# Reading a nanobody's interface with a portal protein

The starting design is a nanobody that sits against the portal protein of an unclassified Caudoviricetes virus, possibly just one domain of it, mainly through its CDR2 and CDR3 loops.

Target: MANNLLDCVKQVYSNMSTPLNIYRAKVLSTSPIKCECLHNRKLVLSGNIIDVPKHIESISEGDTIYLMPYDDGQRYFMLGILGG

Starting binder: QVQLQESGGGLVQAGGSLRLSCAASERTSRLPVMGWFRQGPGKEREFAAAIGSFRGSTYYADSVKGRFTISRDNDKNTVYLQMNSLKPDDTAVYYCAASSLFLPASAFTPDNFDYWGQGTQVTVSS

Here is the predicted structure of the unmutated complex.
Amino acid sequence: MANNLLDCVKQVYSNMSTPLNIYRAKVLSTSPIKCECLHNRKLVLSGNIIDVPKHIESISEGDTIYLMPYDDGQRYFMLGILGG
Amino acid sequence: QVQLQESGGGLVQAGGSLRLSCAASERTSRLPVMGWFRQGPGKEREFAAAIGSFRGSTYYADSVKGRFTISRDNDKNTVYLQMNSLKPDDTAVYYCAASSLFLPASAFTPDNFDYWGQGTQVTVSS
């Protein structure tokens, strides 16, 4: 069984015409959630387009999170918080 | 490296139509967002239209909505901008652009696009 959700998601999408991208982002604020993409710091994402799954119970300013874009980048699913 | 080449610009009377083409050196299906920006005389470069690679969703600036149509032909690695009902205010250099990232529509700004064409002049006479 894969212990890495990221690898599993990448494997599923490898058969699509558009490669899957998983974004690392730094949480700037939590109420509302704002984060900036670590690969493009001009890209700031706001909470109304970020889906937070129920099992992620708290998010703190400064956390590194993983986001998966969908709907051609109009919405983002939060995959998790970097442990550490 | 992605290279973009525009064509189809020119002089047209108000009310007329033009179709711009943007040929890409990479498969357009692998460029998350492609689109068009324009820069009028003395103005900032502004977003005009974009198309996403996954669902082919299209996005337009309010100033062109209903008159411009963006489309993509992945077999030809080309994005098109059909411009109808042209107005003198549409006079600008039109730039094809692409991003290596998927972007929300609120982020369709020049800073978030990685690859740019040289631009093609569109002039609309009154």

Numbering is sequential along each chain, not by antibody convention. The binder's CDR2 gathers around the target's D71–D72 loop, while CDR3 reaches target Y23, L43 and Y76. All structures and outcomes here are computed, not measured. Each step mutates the incumbent, the best design so far. Mutated residues are the binder's, and their contact partners are the target's.

## 1. R55K

R55 in CDR2 forms a salt bridge with D71 and a backbone hydrogen bond to D72. How does predicted binding shift, if at all, with R55K?

Result: It hardly shifts. Lysine, also positive, keeps both interactions. The incumbent stays.

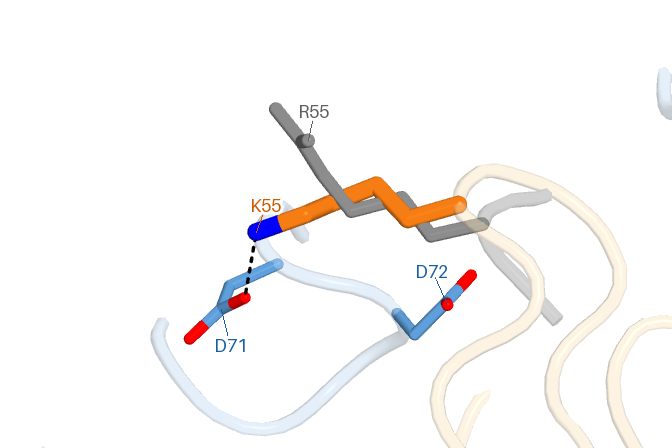
R55K beside target D71 and D72, with the old side chain gray, the new orange and the target blue. Dashes in these pictures mark polar contacts in a single prediction; only those that persist from model to model count as bonds in the text.

## 2. S57R

S57 in CDR2 nestles against D72, hydrogen-bonding through backbone and side chain. True or false: S57R strengthens predicted binding.

Result: False; it weakens. Arginine gains a salt bridge with D71 but abandons D72, and binder S29, S53 and G56 lose hydrogen bonds. It is probably too bulky here.

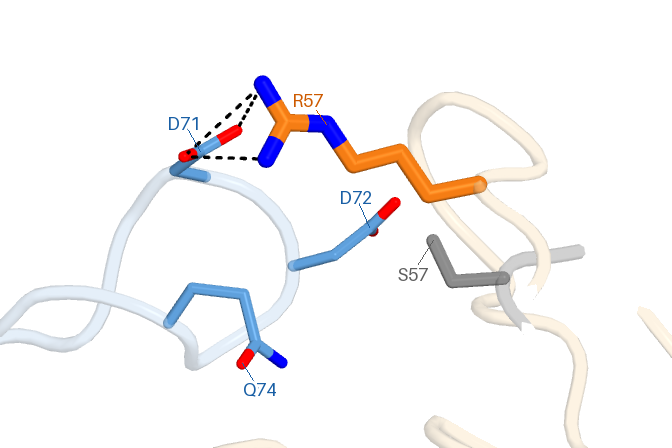
S57R with target D71, D72 and Q74.

## 3. G56R, F108L, D111Y

G56 makes a backbone hydrogen bond to D72. In CDR3, F108 grazes Q74 and D111 forms a salt bridge with K42. With G56R, F108L and D111Y, is predicted binding tighter, looser or the same?

Result: Much looser. The binder cannot be placed reliably, so there are no new contacts to read, and no single mutation can be blamed.

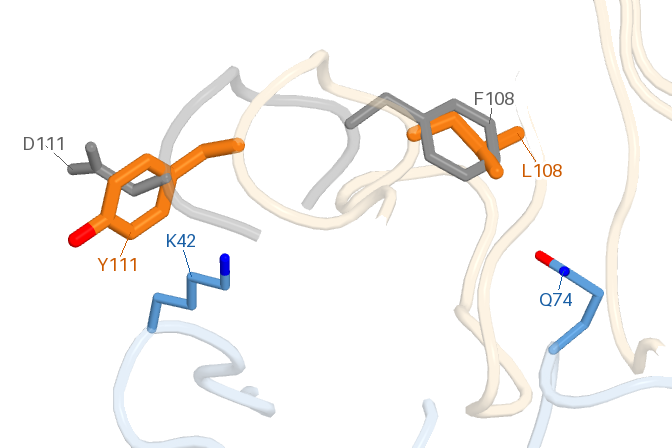
D111Y and F108L with target K42 and Q74.

## 4. R55H

R55 still pairs with D71 and bonds to D72. Does R55H move predicted binding?

Result: Not appreciably. Histidine rests against both aspartates and keeps the backbone bond without the salt bridge, suggesting that the charge is dispensable.

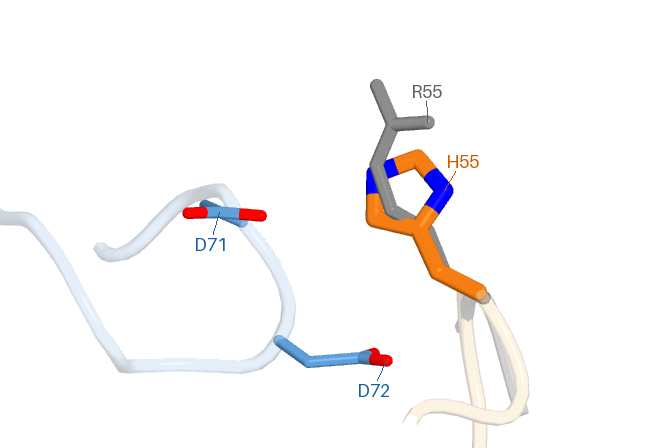
R55H with target D71 and D72.

## 5. F54M

F54 in CDR2 makes a backbone hydrogen bond to D72. True or false: F54M improves modelled binding.

Result: True. Methionine keeps that bond and settles against Y70 and D72, though binder S53 loses its bond to T18. A flexible nonpolar chain may fit better than a rigid ring. F54M joins the incumbent.

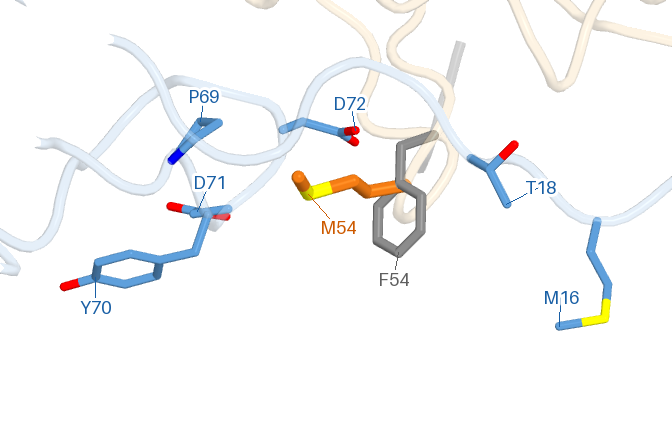
F54M with target residues including P69, Y70 and D72.

## 6. L101F

L101 in CDR3 lies against Y23, H39 and N40. What is the predicted verdict on L101F: tighter, looser or the same?

Result: Tighter, and L101F is kept. Phenylalanine touches Y23 and H39, whose rings may suit an aromatic neighbor. Contacts alone don't explain the gain, since the N40 contact and binder F102's backbone bond to Y76 both disappear.

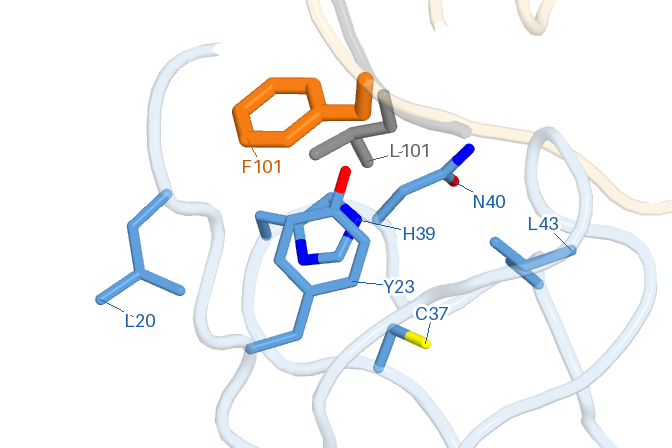
L101F with target residues including Y23, H39 and N40.

## 7. F101W

F101 now meets Y23 and H39. Which way, if any, does F101W shift predicted binding?

Result: Neither way. Tryptophan touches the same residues, so the larger ring apparently adds little. Phenylalanine stays.

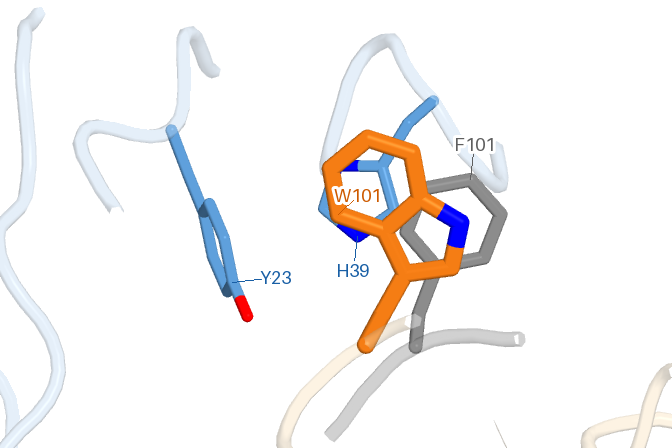
F101W with target Y23 and H39.

## 8. Y59S, F102N, L103Q

Y59 in CDR2 leans on Q74. In CDR3, F102 contacts N21, P69, D72 and G73, with a backbone bond to Y23, and L103's backbone bonds to Q74. True or false: Y59S, F102N and L103Q together strengthen predicted binding.

Result: False; it is far weaker. S59 has no stable partner. N102 gains a bond to G73's backbone but leaves N21 and D72, while Q103 reaches L43. The backbone bonds to Y23 and Q74 survive, so lost nonpolar bulk is a plausible shared cause.

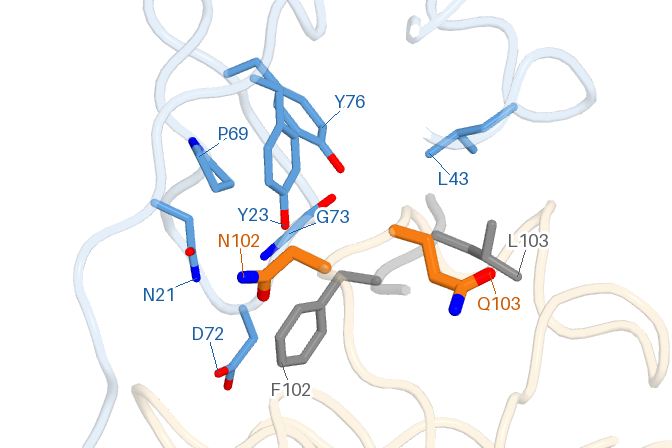
F102N and L103Q with target residues including Y23, L43, P69 and G73.

## 9. M54R

M54 rests against Y70 and D72. Is M54R expected to bind more tightly, more loosely or the same?

Result: More loosely. Arginine keeps the backbone bond to D72 but trades that packing for contact with T18. The spot seems to prefer methionine's nonpolar chain despite the acids nearby.

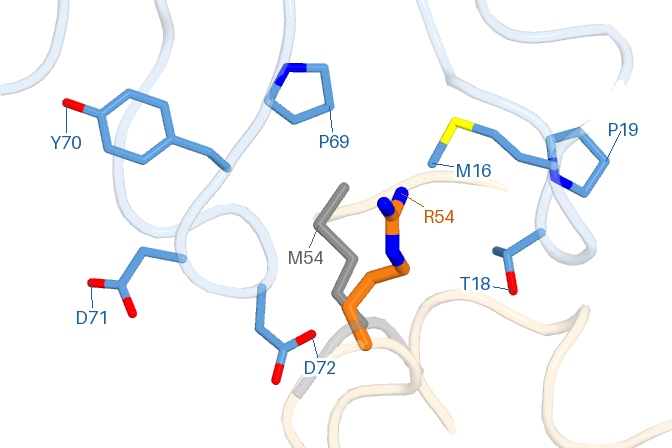
M54R with target residues including T18, Y70 and D72.

## 10. D111E

D111 forms a salt bridge with K42. Does lengthening it with D111E shift predicted binding?

Result: It doesn't. Glutamate only brushes K42, so this bridge probably contributes little. Aspartate stays.

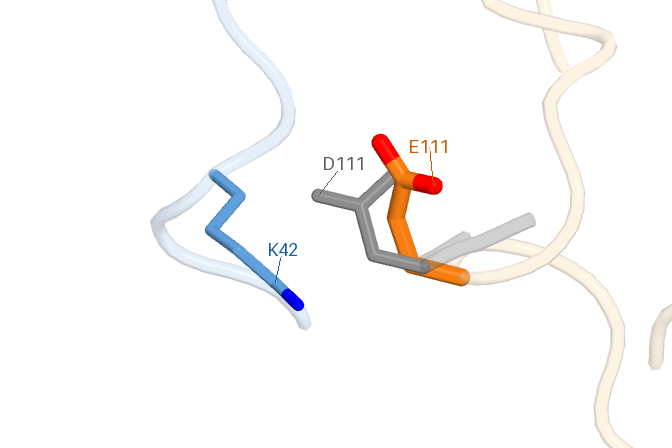
D111E with target K42.

## 11. R55K, G56D, L103M

R55 pairs with D71, the backbones of R55 and G56 bond to D72, and L103's bonds to Q74. True or false: combining R55K, G56D and L103M improves predicted binding.

Result: True, and all three are carried forward. Those bonds persist, K55 also presses against D71, and M103 reaches L43. Binder F101 leaves Y23 for N40 and L43, while P104 releases L43. Better packing around L43 may help, but the credit cannot be divided; R55K alone was neutral earlier.

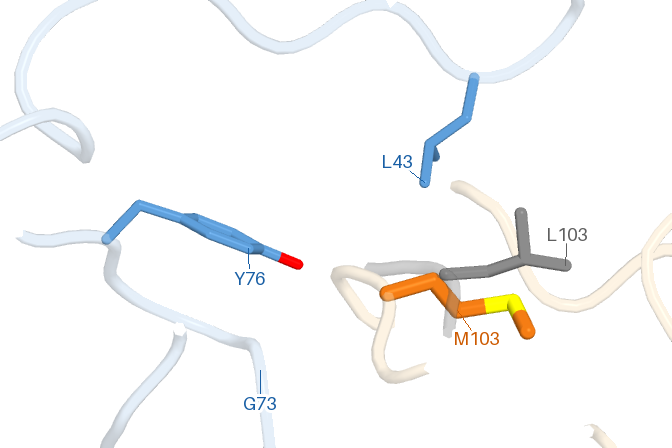
L103M with target L43, G73 and Y76.

## 12. G52P, S57A, F102W

G52 in CDR2 skims D72, S57 hydrogen-bonds to it, and F102 spans N21, P69, D72 and G73. Do G52P, S57A and F102W leave predicted binding tighter, looser or the same?

Result: Looser. P52 meets D72, but A57, lacking a hydroxyl, has no lasting contact. W102 gives up N21 and the backbone bond to Y76, and binder M54 leaves P69 and Y70. Any of these losses could contribute.

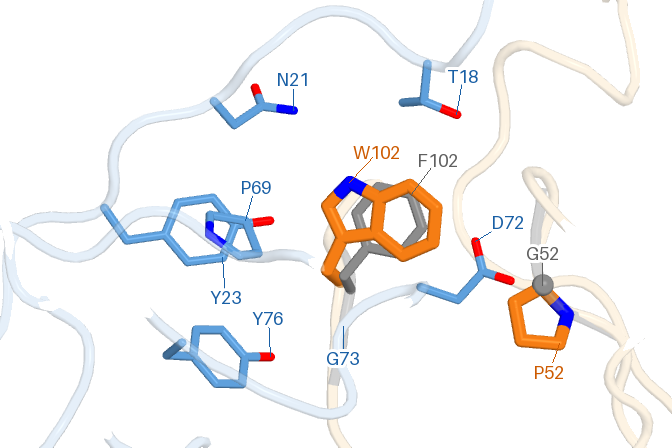
F102W and G52P with target residues including Y23, P69 and D72, the old binder overlaid on the new pose.

## 13. M54H, S57E, F101N

M54 contacts P69, Y70 and D72, S57 bonds to D72, and F101 covers H39, N40 and L43. How does predicted binding shift with M54H, S57E and F101N?

Result: Sharply downward. H54 retains only D72, N101 only H39, and E57 scarcely reaches D72. Lost packing and repulsion between acids may both matter.

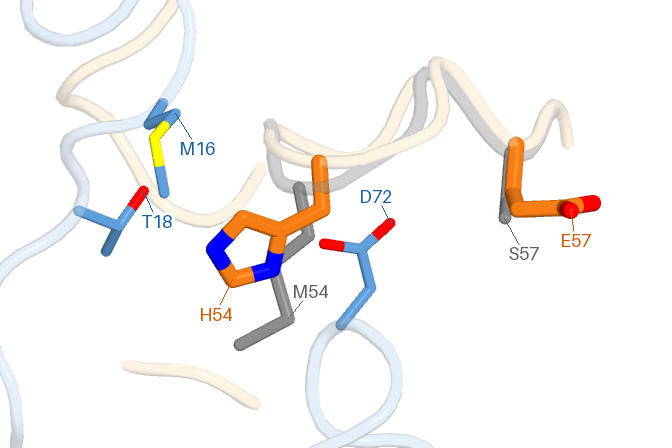
M54H and S57E with target M16, T18 and D72, the old binder overlaid on the new pose.

## 14. R30N

R30 in CDR1 just grazes S17. True or false: R30N strengthens predicted binding.

Result: False; it is essentially unchanged. Asparagine brushes T18 instead, as marginal a contact as before. Arginine stays.

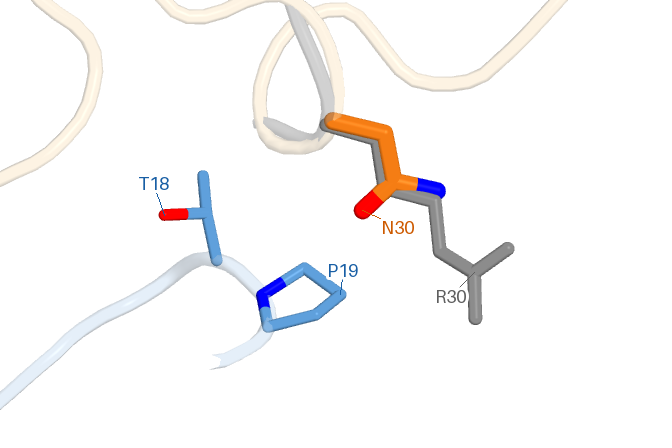
R30N with target T18 and P19, the old binder overlaid on the new pose.

## 15. F101E

F101 lies across H39, N40 and L43. Is modelled binding tighter, looser or the same with F101E?

Result: Looser. Glutamate keeps H39 and hydrogen-bonds to N40 but loses L43. The polar bond apparently cannot replace the ring's nonpolar surface.

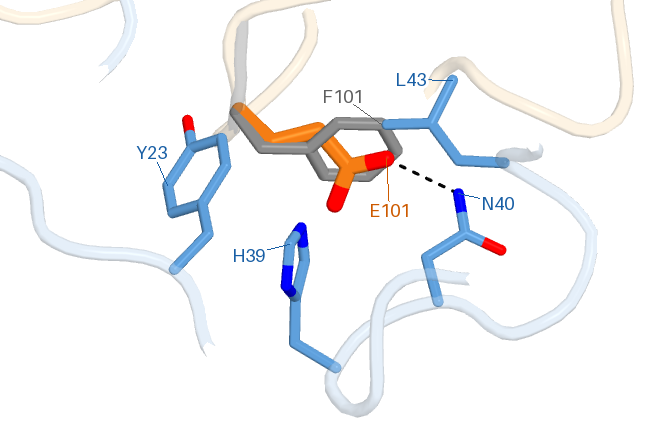
F101E with target Y23, H39, N40 and L43, the old binder overlaid on the new pose.

## 16. S57H

S57 holds D72 through backbone and side chain. What does S57H do to predicted binding?

Result: It lowers it. Histidine still hydrogen-bonds to D72, but the backbone bond goes, and binder M54 and K55 lose packing against P69 and D71 respectively. The ring likely displaces the loop.

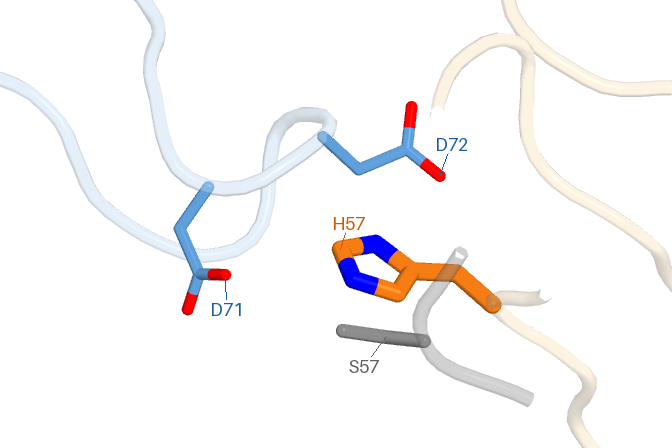
S57H with target D71 and D72.

## 17. R30S

R30 sits at the edge of S17. True or false: R30S improves predicted binding.

Result: False; it is about the same. Serine also just skims S17, consistent with a peripheral position. The incumbent stands.

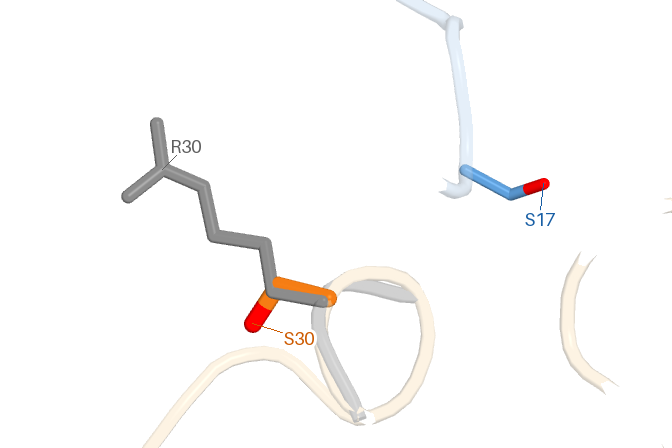
R30S with target S17, the old binder overlaid on the new pose.

## 18. M54R

M54 now touches P69 as well as Y70 and D72. In this incumbent, does M54R make predicted binding tighter, looser or the same?

Result: Looser. Arginine keeps only the backbone bond to D72, and binder K55 loses its hold on both aspartates. New contacts from binder F101 and F102 to Y23 apparently fail to compensate.

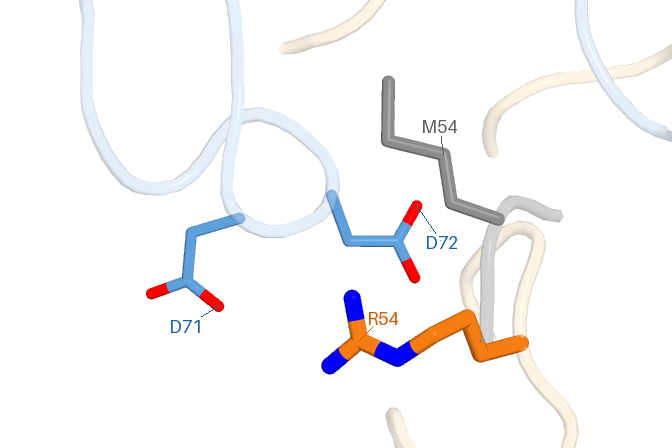
M54R with target D71 and D72, the old binder overlaid on the new pose.

## What this target wants

The best design carries F54M, R55K, G56D, L101F and L103M. It is predicted to bind far better than the start, with a confidently modelled interface.

Final binder: QVQLQESGGGLVQAGGSLRLSCAASERTSRLPVMGWFRQGPGKEREFAAAIGSMKDSTYYADSVKGRFTISRDNDKNTVYLQMNSLKPDDTAVYYCAASSFFMPASAFTPDNFDYWGQGTQVTVSS

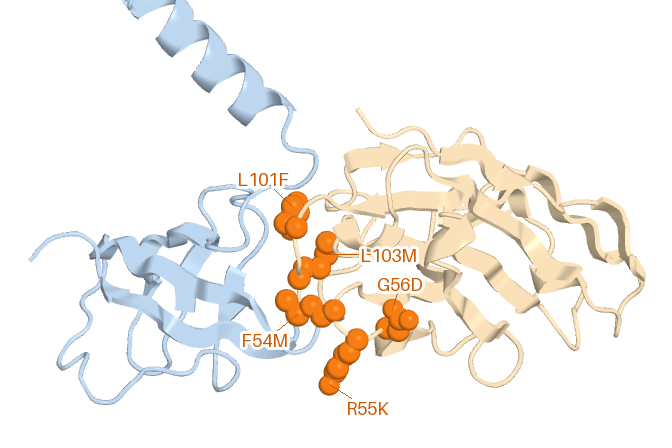
The final complex, target pale blue and binder pale orange, with changed side chains as orange spheres.

The predictions favor a CDR2 that wraps target D72 in backbone hydrogen bonds from positions 53–57. Position 57 does best with small, hydrogen-bonding serine, and 54 with methionine against target P69 and Y70. Position 55 accepts arginine, lysine or histidine.

In CDR3, they favor an aromatic ring at 101 near target H39, along with nonpolar F102, M103 and P104 over the surface spanning target P69, L43 and Y76. Backbone bonds to target Y23, Q74 and Y76 anchor this loop. The preferences at 102 and 103 are less certain, because those positions changed only alongside others.

The predictions disfavor bulk at 57, arginine at 54 and glutamate at 101, and show no gain from the substitutions tried alone at 30 and 111. A new salt bridge or hydrogen bond seems a poor trade when it costs close packing or backbone bonds.